The target is an M67 family metallopeptidase from a Chloroflexota bacterium.

Target sequence: MSAPRGLLLAREHVRQMIDHVARAYPLEACGLVAGQDGRSTRVYPIPNVAARPDRYRMDPQAQWQAFRDLEAQGWDLVAIYHSHPGGKPYPSPRDLAEATYPVVYLIWAPVGNTWVVRGYMLHQGRPQPVPVRWQ

Starting nanobody, numbered sequentially along the chain: QVQLVESGGGLVQPGGSLRLSCAASGFTFSRAFMNWYRQVPGQGLEWVTSISLRGSKQYADSVKGRFTVSRDNPKSTVSLQMNSLKPEDTGVYYCMAPPILEADPRHWGQGTQVTVSS

Predicted complex (target, then binder):
């Protein structure tokens, strides 16, 4: 058995995600992260068409455009992110039931005046923690 | 209309091999992750393997080292080479594509039966 490999985020991509999730507060924010060789290459903030603090639903056209872009760049999807504005950086039962992609799910939550993030693989029905670092 | 059609299942003895194929149509295959799941009798669906747009592969621990997933984008097919089969690999194997353009349910094929028995 091999352990899940970690995800390395560029610091600019971390700042982009924090800016996005903070601006959406108190609503959930969501988006996609492209990468190559275990490193992030681009963040795609995606409109949350649910407009709710307790769930997200990515705008389908923006999601499609992000997949088109990352394909054109020669990148893969490496993470999906969303925020839990009133919760913990841990997957909800809804997150587990609805996760379909075999990528890292980055879950952002506020702690005090800052944001924390944790990463998980979810496609096997249980959260499997993944180390997340930035550089 | 999205269609996924699995083939290549059958009856095989323990230790044998099978190669499953999934023919896909109705979506941009080169932009989709492709997945194999299996339905073991009396259990829910179990994730088996995934392959990314760029060919990055992941495997469930129970099949790692024995199964190999591959894709052929020009032919819009995903394949699963299954070696060293065990009776516990018996089940209906489905390919699955997560939707890109909609929040609709994932697209599933009809499945192909794999039976590993002496």
């Amino acid at each position: 058995m091999s352990a899940p490999r970690g995800l390395l985020l560029a610091r600019e991509h971390v700042r982009q995600m924090i800016d996005h999730v903070a601006r959406a507060y108190p609503l959930e924010a969501c988006g996609l992260v492209a990468g190559q060789d275990g490193r992030s290459t681009r963040v795609y903030p995606i409109p949350n068409v649910a407009a709710r603090p307790d769930r997200y639903r990515m705008d389908p056209q923006a999601q499609w455009q992000a997949f088109r872009d990352l394909e054109a760049q020669g990148w893969d999807l490496v993470a999906i992110y969303h925020s839990h504005p009133g919760g913990k950086p841990y997957p909800s039962p809804r997150d587990l039931a609805e996760a379909t992609y075999p990528v890292v799910y980055l879950i952002w939550a506020p702690v005090g005046n800052t944001w924390v993030v944790r990463g998980y693989m979810l496609h096997q029905g249980r959260p499997q923690p993944v180390p997340v670092r930035w550089q | 209309q999205v269609q996924l059609v699995e083939s290549g299942g059958g009856l095989v003895q323990p230790g044998g091999s099978l190669r499953l194929s999934c023919a896909a149509s109705g979506f941009t295959f080169s932009r989709a992750f492709m997945n194999w799941y299996r339905q073991v009798p009396g259990q829910g669906l179990e994730w088996v393997t995934s392959i990314s747009l760029r060919g990055s592969k992941q495997y469930a621990d129970s099949v790692k080292g024995r199964f190999t997933v591959s894709r052929d984008n020009p032919k819009s097919t995903v394949s699963l080479q299954m070696n060293s089969l065990k009776p516990e690999d018996t089940g209906v194997y489905y390919c699955m594509a997560p939707p890109i353009l909609e929040a609709d349910p994932r697209h599933w094929g009809q499945g192909t039966q794999v039976t590993v028995s002496s």

All structures and binding changes described here are computer predictions, not experimental observations.

## Mutant 1: Pro105Lys

The binder's Pro105, in CDR3, has no lasting contact with the target. Would Pro105Lys be predicted to bind less well than the starting design, our first reference?

Result: No, it is predicted to bind better, and becomes the reference. Lys105 also stays clear of the target, but the binder's Pro99 now touches target Thr100. Removing a rigid proline may let the loop settle differently.

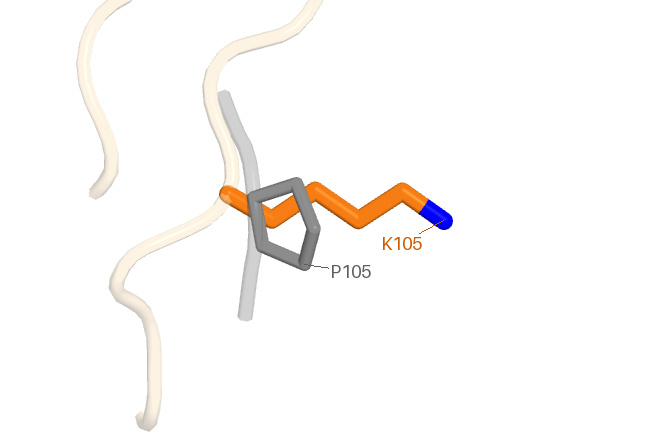
Pro105Lys, with no target residue near enough to draw; close-ups show the old side chain in gray, the new in orange and target residues in blue. Each close-up shows one of several predicted models, with close polar atoms joined by dashes; the text counts only contacts that most of the models share.

## Mutant 2: Phe33Val

Phe33, in the binder's CDR1, rests against target Leu77, Tyr101, Pro102 and Val103. Is Phe33Val expected to bind more tightly than the reference?

Result: No, far less tightly, and the model cannot place the binder reliably. Valine is hydrophobic too, but is probably too small to cover the patch that the aromatic ring spans.

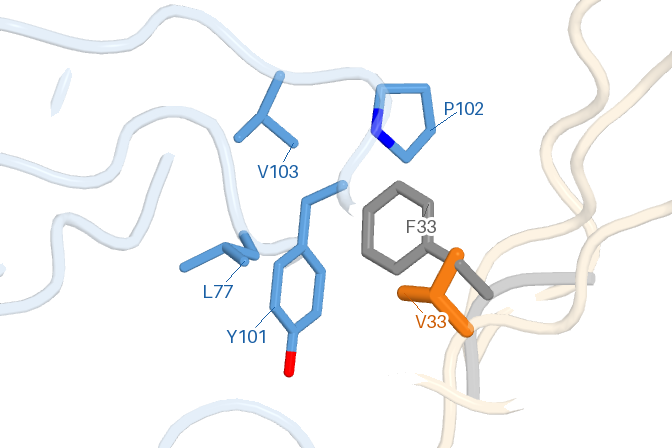
Phe33Val with target Leu77, Tyr101, Pro102 and Val103.

## Mutant 3: Ile100Thr

The binder's Ile100, in CDR3, only grazes target Tyr101 in the reference. What effect does Ile100Thr have on predicted affinity?

Result: It decreases sharply, and no dependable binding arrangement emerges. So faint a contact does not explain the loss, which may involve the shape of the loop.

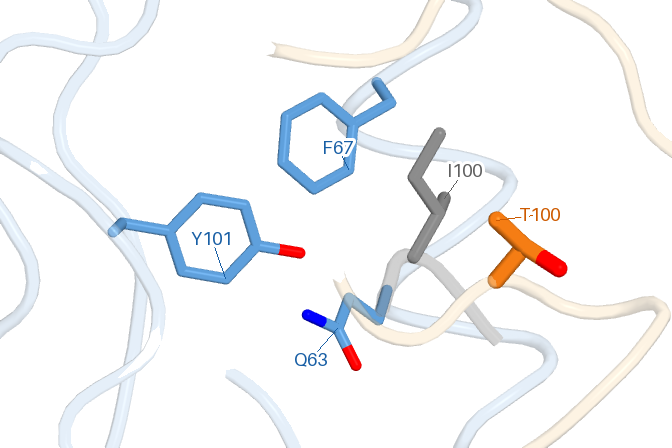
Ile100Thr with target Gln63, Phe67 and Tyr101.

## Mutant 4: Lys57Trp

Lys57, in the binder's CDR2, makes no consistent contact with the target. If we make Lys57Trp, do we lose predicted affinity?

Result: Yes, it falls steeply, and the binder's placement becomes uncertain. No lost contact accounts for this, though a bulky ring might disturb CDR2.

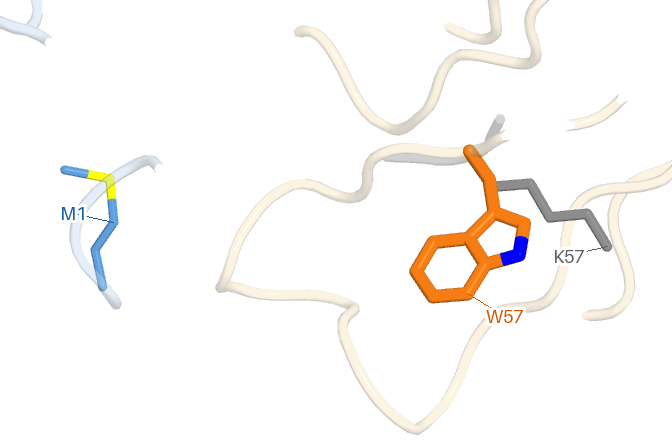
Lys57Trp with target Met1.

## Mutant 5: Arg106Leu

The binder's Arg106, in CDR3, hydrogen-bonds to the backbone of target Ala97 and lies against target Thr100. Say we introduce Arg106Leu: gain, loss, or no real change in predicted binding?

Result: A large loss. Leu106 still meets Thr100, but its side chain cannot form the hydrogen bond. The binder's Pro99 loses touch with target Thr100, and its Leu53 trades packing against target Leu70 and Asp76 for a backbone hydrogen bond to Asp76. Arginine's long reach and polar tip probably help anchor CDR3.

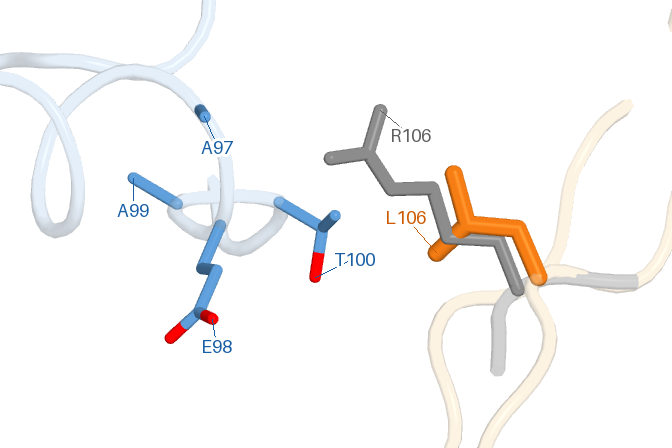
Arg106Leu with target Ala97, Glu98, Ala99 and Thr100.

## Mutant 6: Gln58Tyr/Pro98Phe/Arg106His

In the binder, Gln58 of CDR2 hydrogen-bonds to the backbone of target Pro102, and Pro98 of CDR3 sits against target Thr100 and Tyr101. Arg106 has its contacts with target Ala97 and Thr100. Would Gln58Tyr/Pro98Phe/Arg106His be predicted to bind less well than the reference?

Result: Yes, far less well, with no trustworthy model of the complex. Two hydrogen bonds to the target backbone are put at risk together, but no single mutation can be blamed.

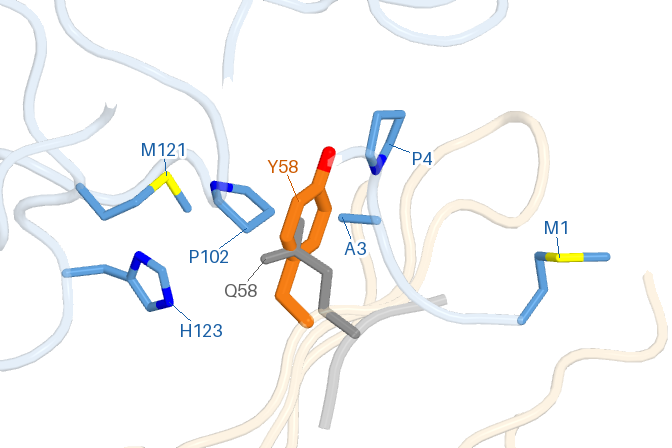
Gln58Tyr with target residues including Pro102, Met121 and His123.

## Mutant 7: Gln58Asn

Here only the binder's Gln58 changes, the residue that hydrogen-bonds to the backbone of target Pro102. Is Gln58Asn expected to bind more tightly than the reference?

Result: No, much less tightly. Asn58 merely brushes Pro102, and the hydrogen bond is gone. Asparagine offers the same amide on a side chain one carbon shorter, which suggests that reach matters here.

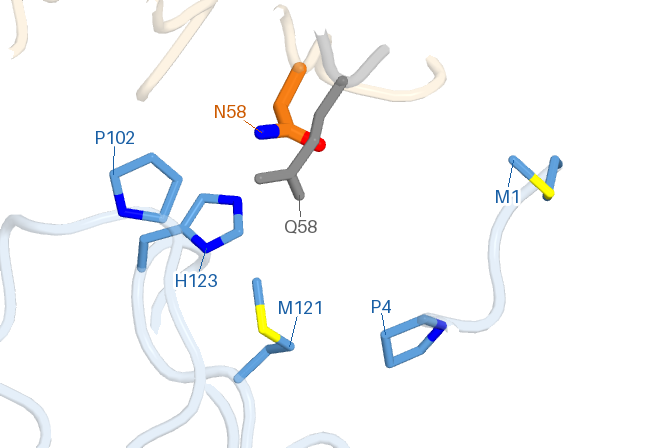
Gln58Asn with target residues including Pro102, Met121 and His123.

## Mutant 8: Arg31Leu

The binder's Arg31, in CDR1, lies against Arg68 and Glu71 on a target helix and forms a salt bridge with Glu71. How does Arg31Leu affect predicted affinity?

Result: It increases, and this mutant becomes the reference. Leu31 keeps contact with both residues and adds target Trp64, although the salt bridge goes, as does the hydrogen bond from the binder's Ser30 to Glu71. Nonpolar contact with the helix seems to be worth more than those bonds. Removing a positive charge beside target Arg68 may also help.

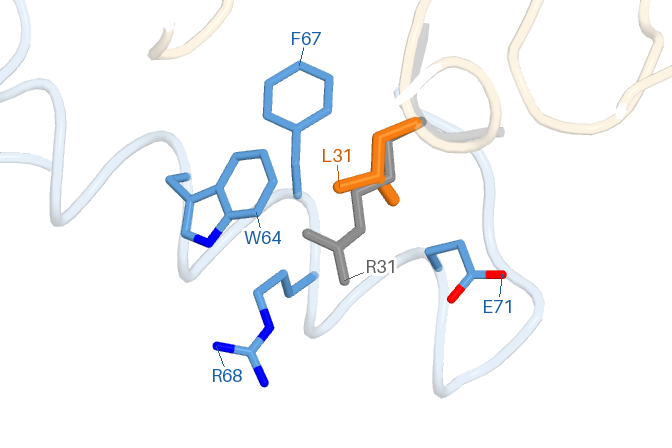
Arg31Leu with target Trp64, Phe67, Arg68 and Glu71.

## Mutant 9: Leu31Thr/Phe33Leu/Pro99Lys

The binder's Leu31 touches target Trp64, Arg68 and Glu71, and its Phe33 covers target Leu77, Tyr101, Pro102 and Val103. Its Pro99 meets target Thr100 and hydrogen-bonds through its backbone to Tyr101. If we make Leu31Thr/Phe33Leu/Pro99Lys, do we lose predicted affinity?

Result: Yes, heavily, and the model finds no convincing fit. Losing the ring at position 33 is a plausible cause, given Phe33Val, but the three effects cannot be separated.

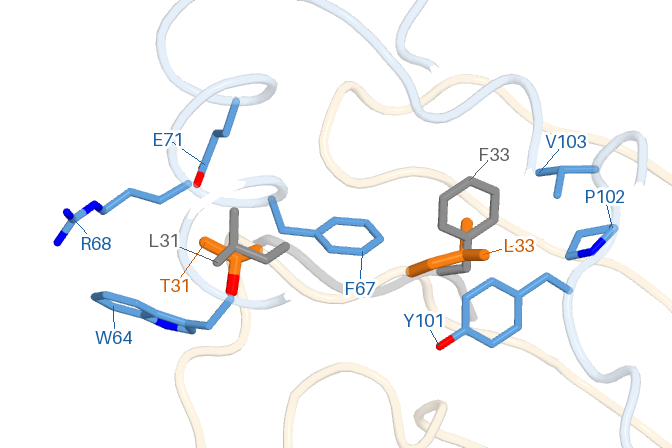
Leu31Thr and Phe33Leu with target residues including Trp64, Glu71, Tyr101 and Pro102.

## Mutant 10: Ala103Leu

The binder's Ala103, in CDR3, has no persistent contact with the target. Suppose we introduce Ala103Leu: does the model predict a gain, a loss, or no real change in binding?

Result: A gain, and Leu103 is carried into the new reference. The leucine makes no persistent contact either, so the contacts leave the improvement unexplained.

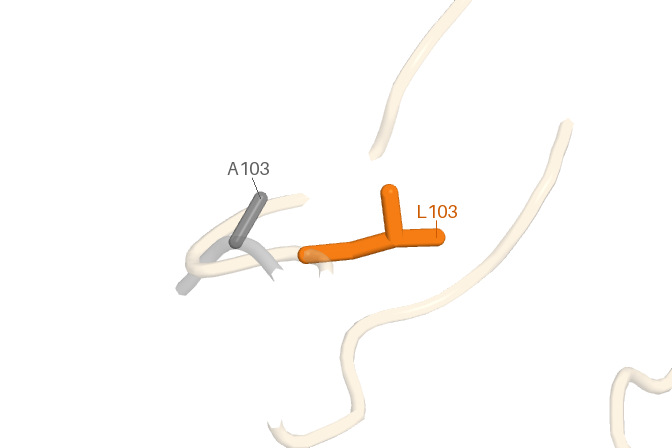
Ala103Leu, with no target residue near enough to draw.

## Mutant 11: Leu53Phe/Tyr59Phe/Pro98Glu

In the binder's CDR2, Leu53 nestles against target Leu70, Glu71 and Asp76, while Tyr59 has no regular partner. In CDR3, Pro98 touches target Tyr101. Would Leu53Phe/Tyr59Phe/Pro98Glu be predicted to bind less well than the reference?

Result: Yes, less well, and the binder shifts on the target. Phe53 keeps Leu70 and Asp76 but loses Glu71, Phe59 forms a backbone-to-backbone hydrogen bond with target Ser2, and the binder's Glu98 still meets Tyr101.

Elsewhere in the binder, Leu103 reaches target Gln63 and Phe67, and Arg54 gains a backbone hydrogen bond to target Asp76 but leaves Trp75. Leu31 parts from target Trp64 and Arg68. The shift apparently costs more than it brings, though which mutation drives it is unclear.

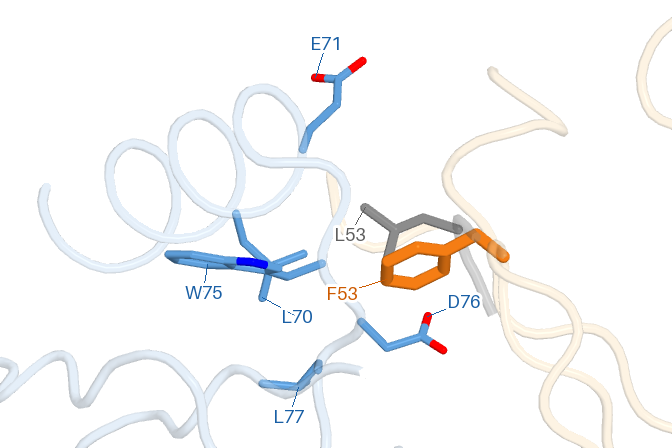
Leu53Phe with target Leu70, Glu71, Trp75, Asp76 and Leu77.

## Mutant 12: Leu53Val

The binder's Leu53 spans target Leu70 and Glu71 on the helix and Asp76 on a strand. Is Leu53Val expected to bind more tightly than the reference?

Result: No, far less tightly. Val53 retains only a faint contact with Asp76, and a new backbone hydrogen bond from the binder's Arg54 to Asp76 does not compensate. Valine is probably too short to reach the helix. The larger phenylalanine also lost Glu71, albeit alongside other mutations, so leucine may be about the size that fits.

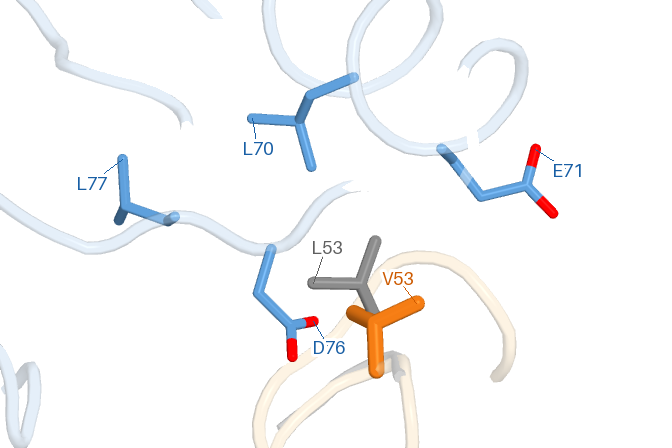
Leu53Val with target Leu70, Glu71, Asp76 and Leu77.

## Mutant 13: Thr28Met/Ser50Asp/Ser52His

The binder's Thr28, in CDR1, does not engage the target. In CDR2, Ser50 sits against target Pro102 and Ser52 hydrogen-bonds to target Asp76. What does Thr28Met/Ser50Asp/Ser52His do to predicted affinity?

Result: It decreases greatly, and the binder has no well-defined position. The two serines may occupy spaces too tight for larger or charged groups, but none of these mutations is tested alone.

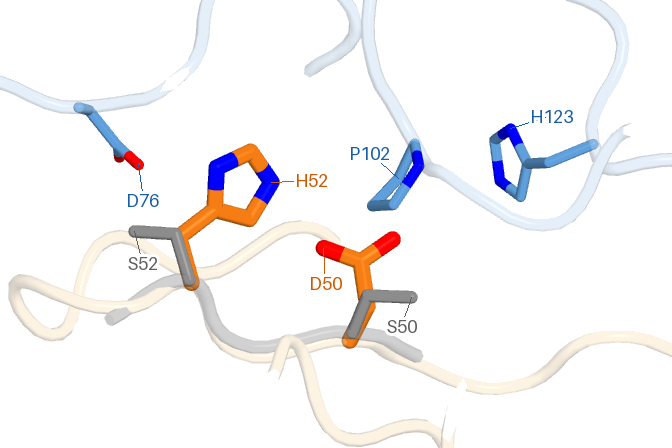
Ser50Asp and Ser52His with target Asp76, Pro102 and His123.

## Mutant 14: Pro99Asp/Ile100Asn/Glu102Asp

In the binder's CDR3, the backbone of Pro99 hydrogen-bonds to target Tyr101, Ile100 now leans on target Phe67, and Glu102 skims target Trp64. If we make Pro99Asp/Ile100Asn/Glu102Asp, do we lose predicted affinity?

Result: No, we gain it, and all three mutations enter the reference. Asn100 touches target Trp64 and hydrogen-bonds through its backbone to target Gln63. Asp99 lightly touches Gln63, and Asp102 grazes target Arg57 and Gln63. The binder's Leu103 now settles against target Met58, Gln63 and Tyr101.

The loop seems to rearrange in a way that puts this leucine to use, and the credit belongs to the set. Despite the loss with Ile100Thr, position 100 can evidently be polar in this setting.

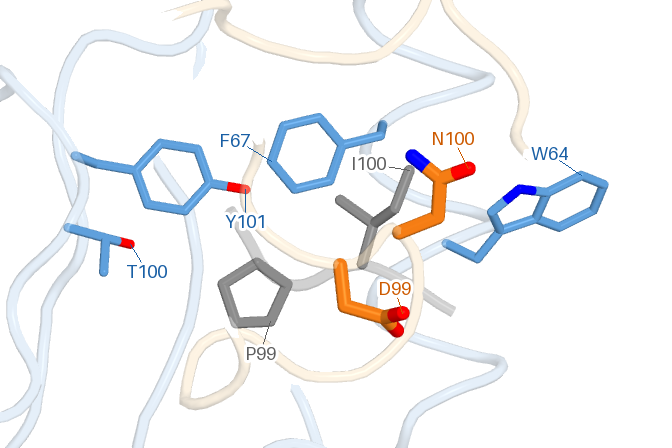
Pro99Asp and Ile100Asn with target Trp64, Phe67, Thr100 and Tyr101.

## Mutant 15: Leu101Val

The binder's Leu101, in CDR3, lies against Pro60 and Trp64 on the target helix. Say we make Leu101Val: gain, loss, or no real change in predicted binding?

Result: A loss, so Leu101 stays. Val101 touches the same two residues, so the contacts alone do not explain it. The shorter side chain may cover them less fully.

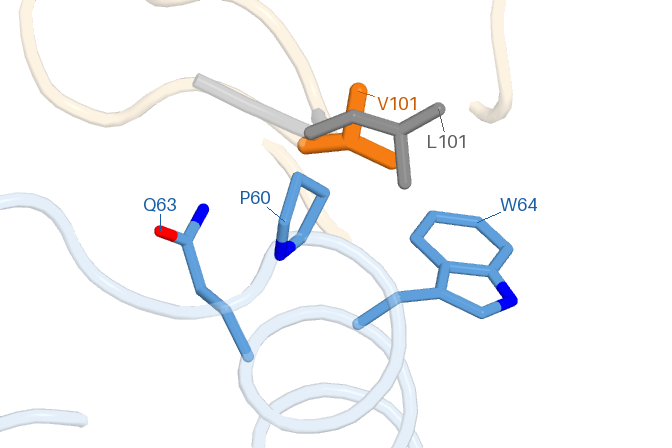
Leu101Val with target Pro60, Gln63 and Trp64.

## What the predictions favor

The best design is mutant 14, which carries Arg31Leu/Pro99Asp/Ile100Asn/Glu102Asp/Ala103Leu/Pro105Lys. It is predicted to bind far better than the starting nanobody, with a confidently modelled interface.

Final sequence: QVQLVESGGGLVQPGGSLRLSCAASGFTFSLAFMNWYRQVPGQGLEWVTSISLRGSKQYADSVKGRFTVSRDNPKSTVSLQMNSLKPEDTGVYYCMAPDNLDLDKRHWGQGTQVTVSS

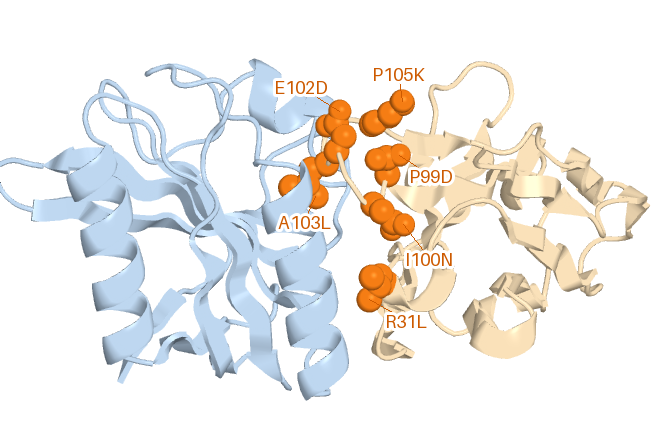
The final complex, with the target in pale blue, the binder in pale orange and side chains that differ from the start as orange spheres.

The predictions favor ample hydrophobic side chains on the binder: Phe33 over the target patch around Tyr101 and Pro102, and leucines at 31, 53 and 101 along the helix bearing Trp64 and Glu71. Leu103 adds contacts with target Met58, Gln63, Ile80 and Tyr101, alongside the polar trio of Asp99, Asn100 and Asp102. Lysine is preferred to proline at 105.

They also favor polar side chains long enough to reach the target backbone: Gln58 to target Pro102, and Arg106 to target Ala97 and Ala99. On weaker evidence, binder positions 50 and 52 are best left as serines, the latter bonding to target Asp76. The binder's Trp47 against target His123 and Gln124, and its Arg54 against Gly74, Trp75 and Asp76, contribute contacts but are untested. So is its Asp104, which sits close to the like charge of target Glu98.

The changes to avoid are shortening the binder's side chains at 33, 53, 58, 101 or 106, placing tryptophan at 57, and introducing threonine alone at 100. Against this target, keeping a residue's chemistry while reducing its reach is repeatedly predicted to weaken binding.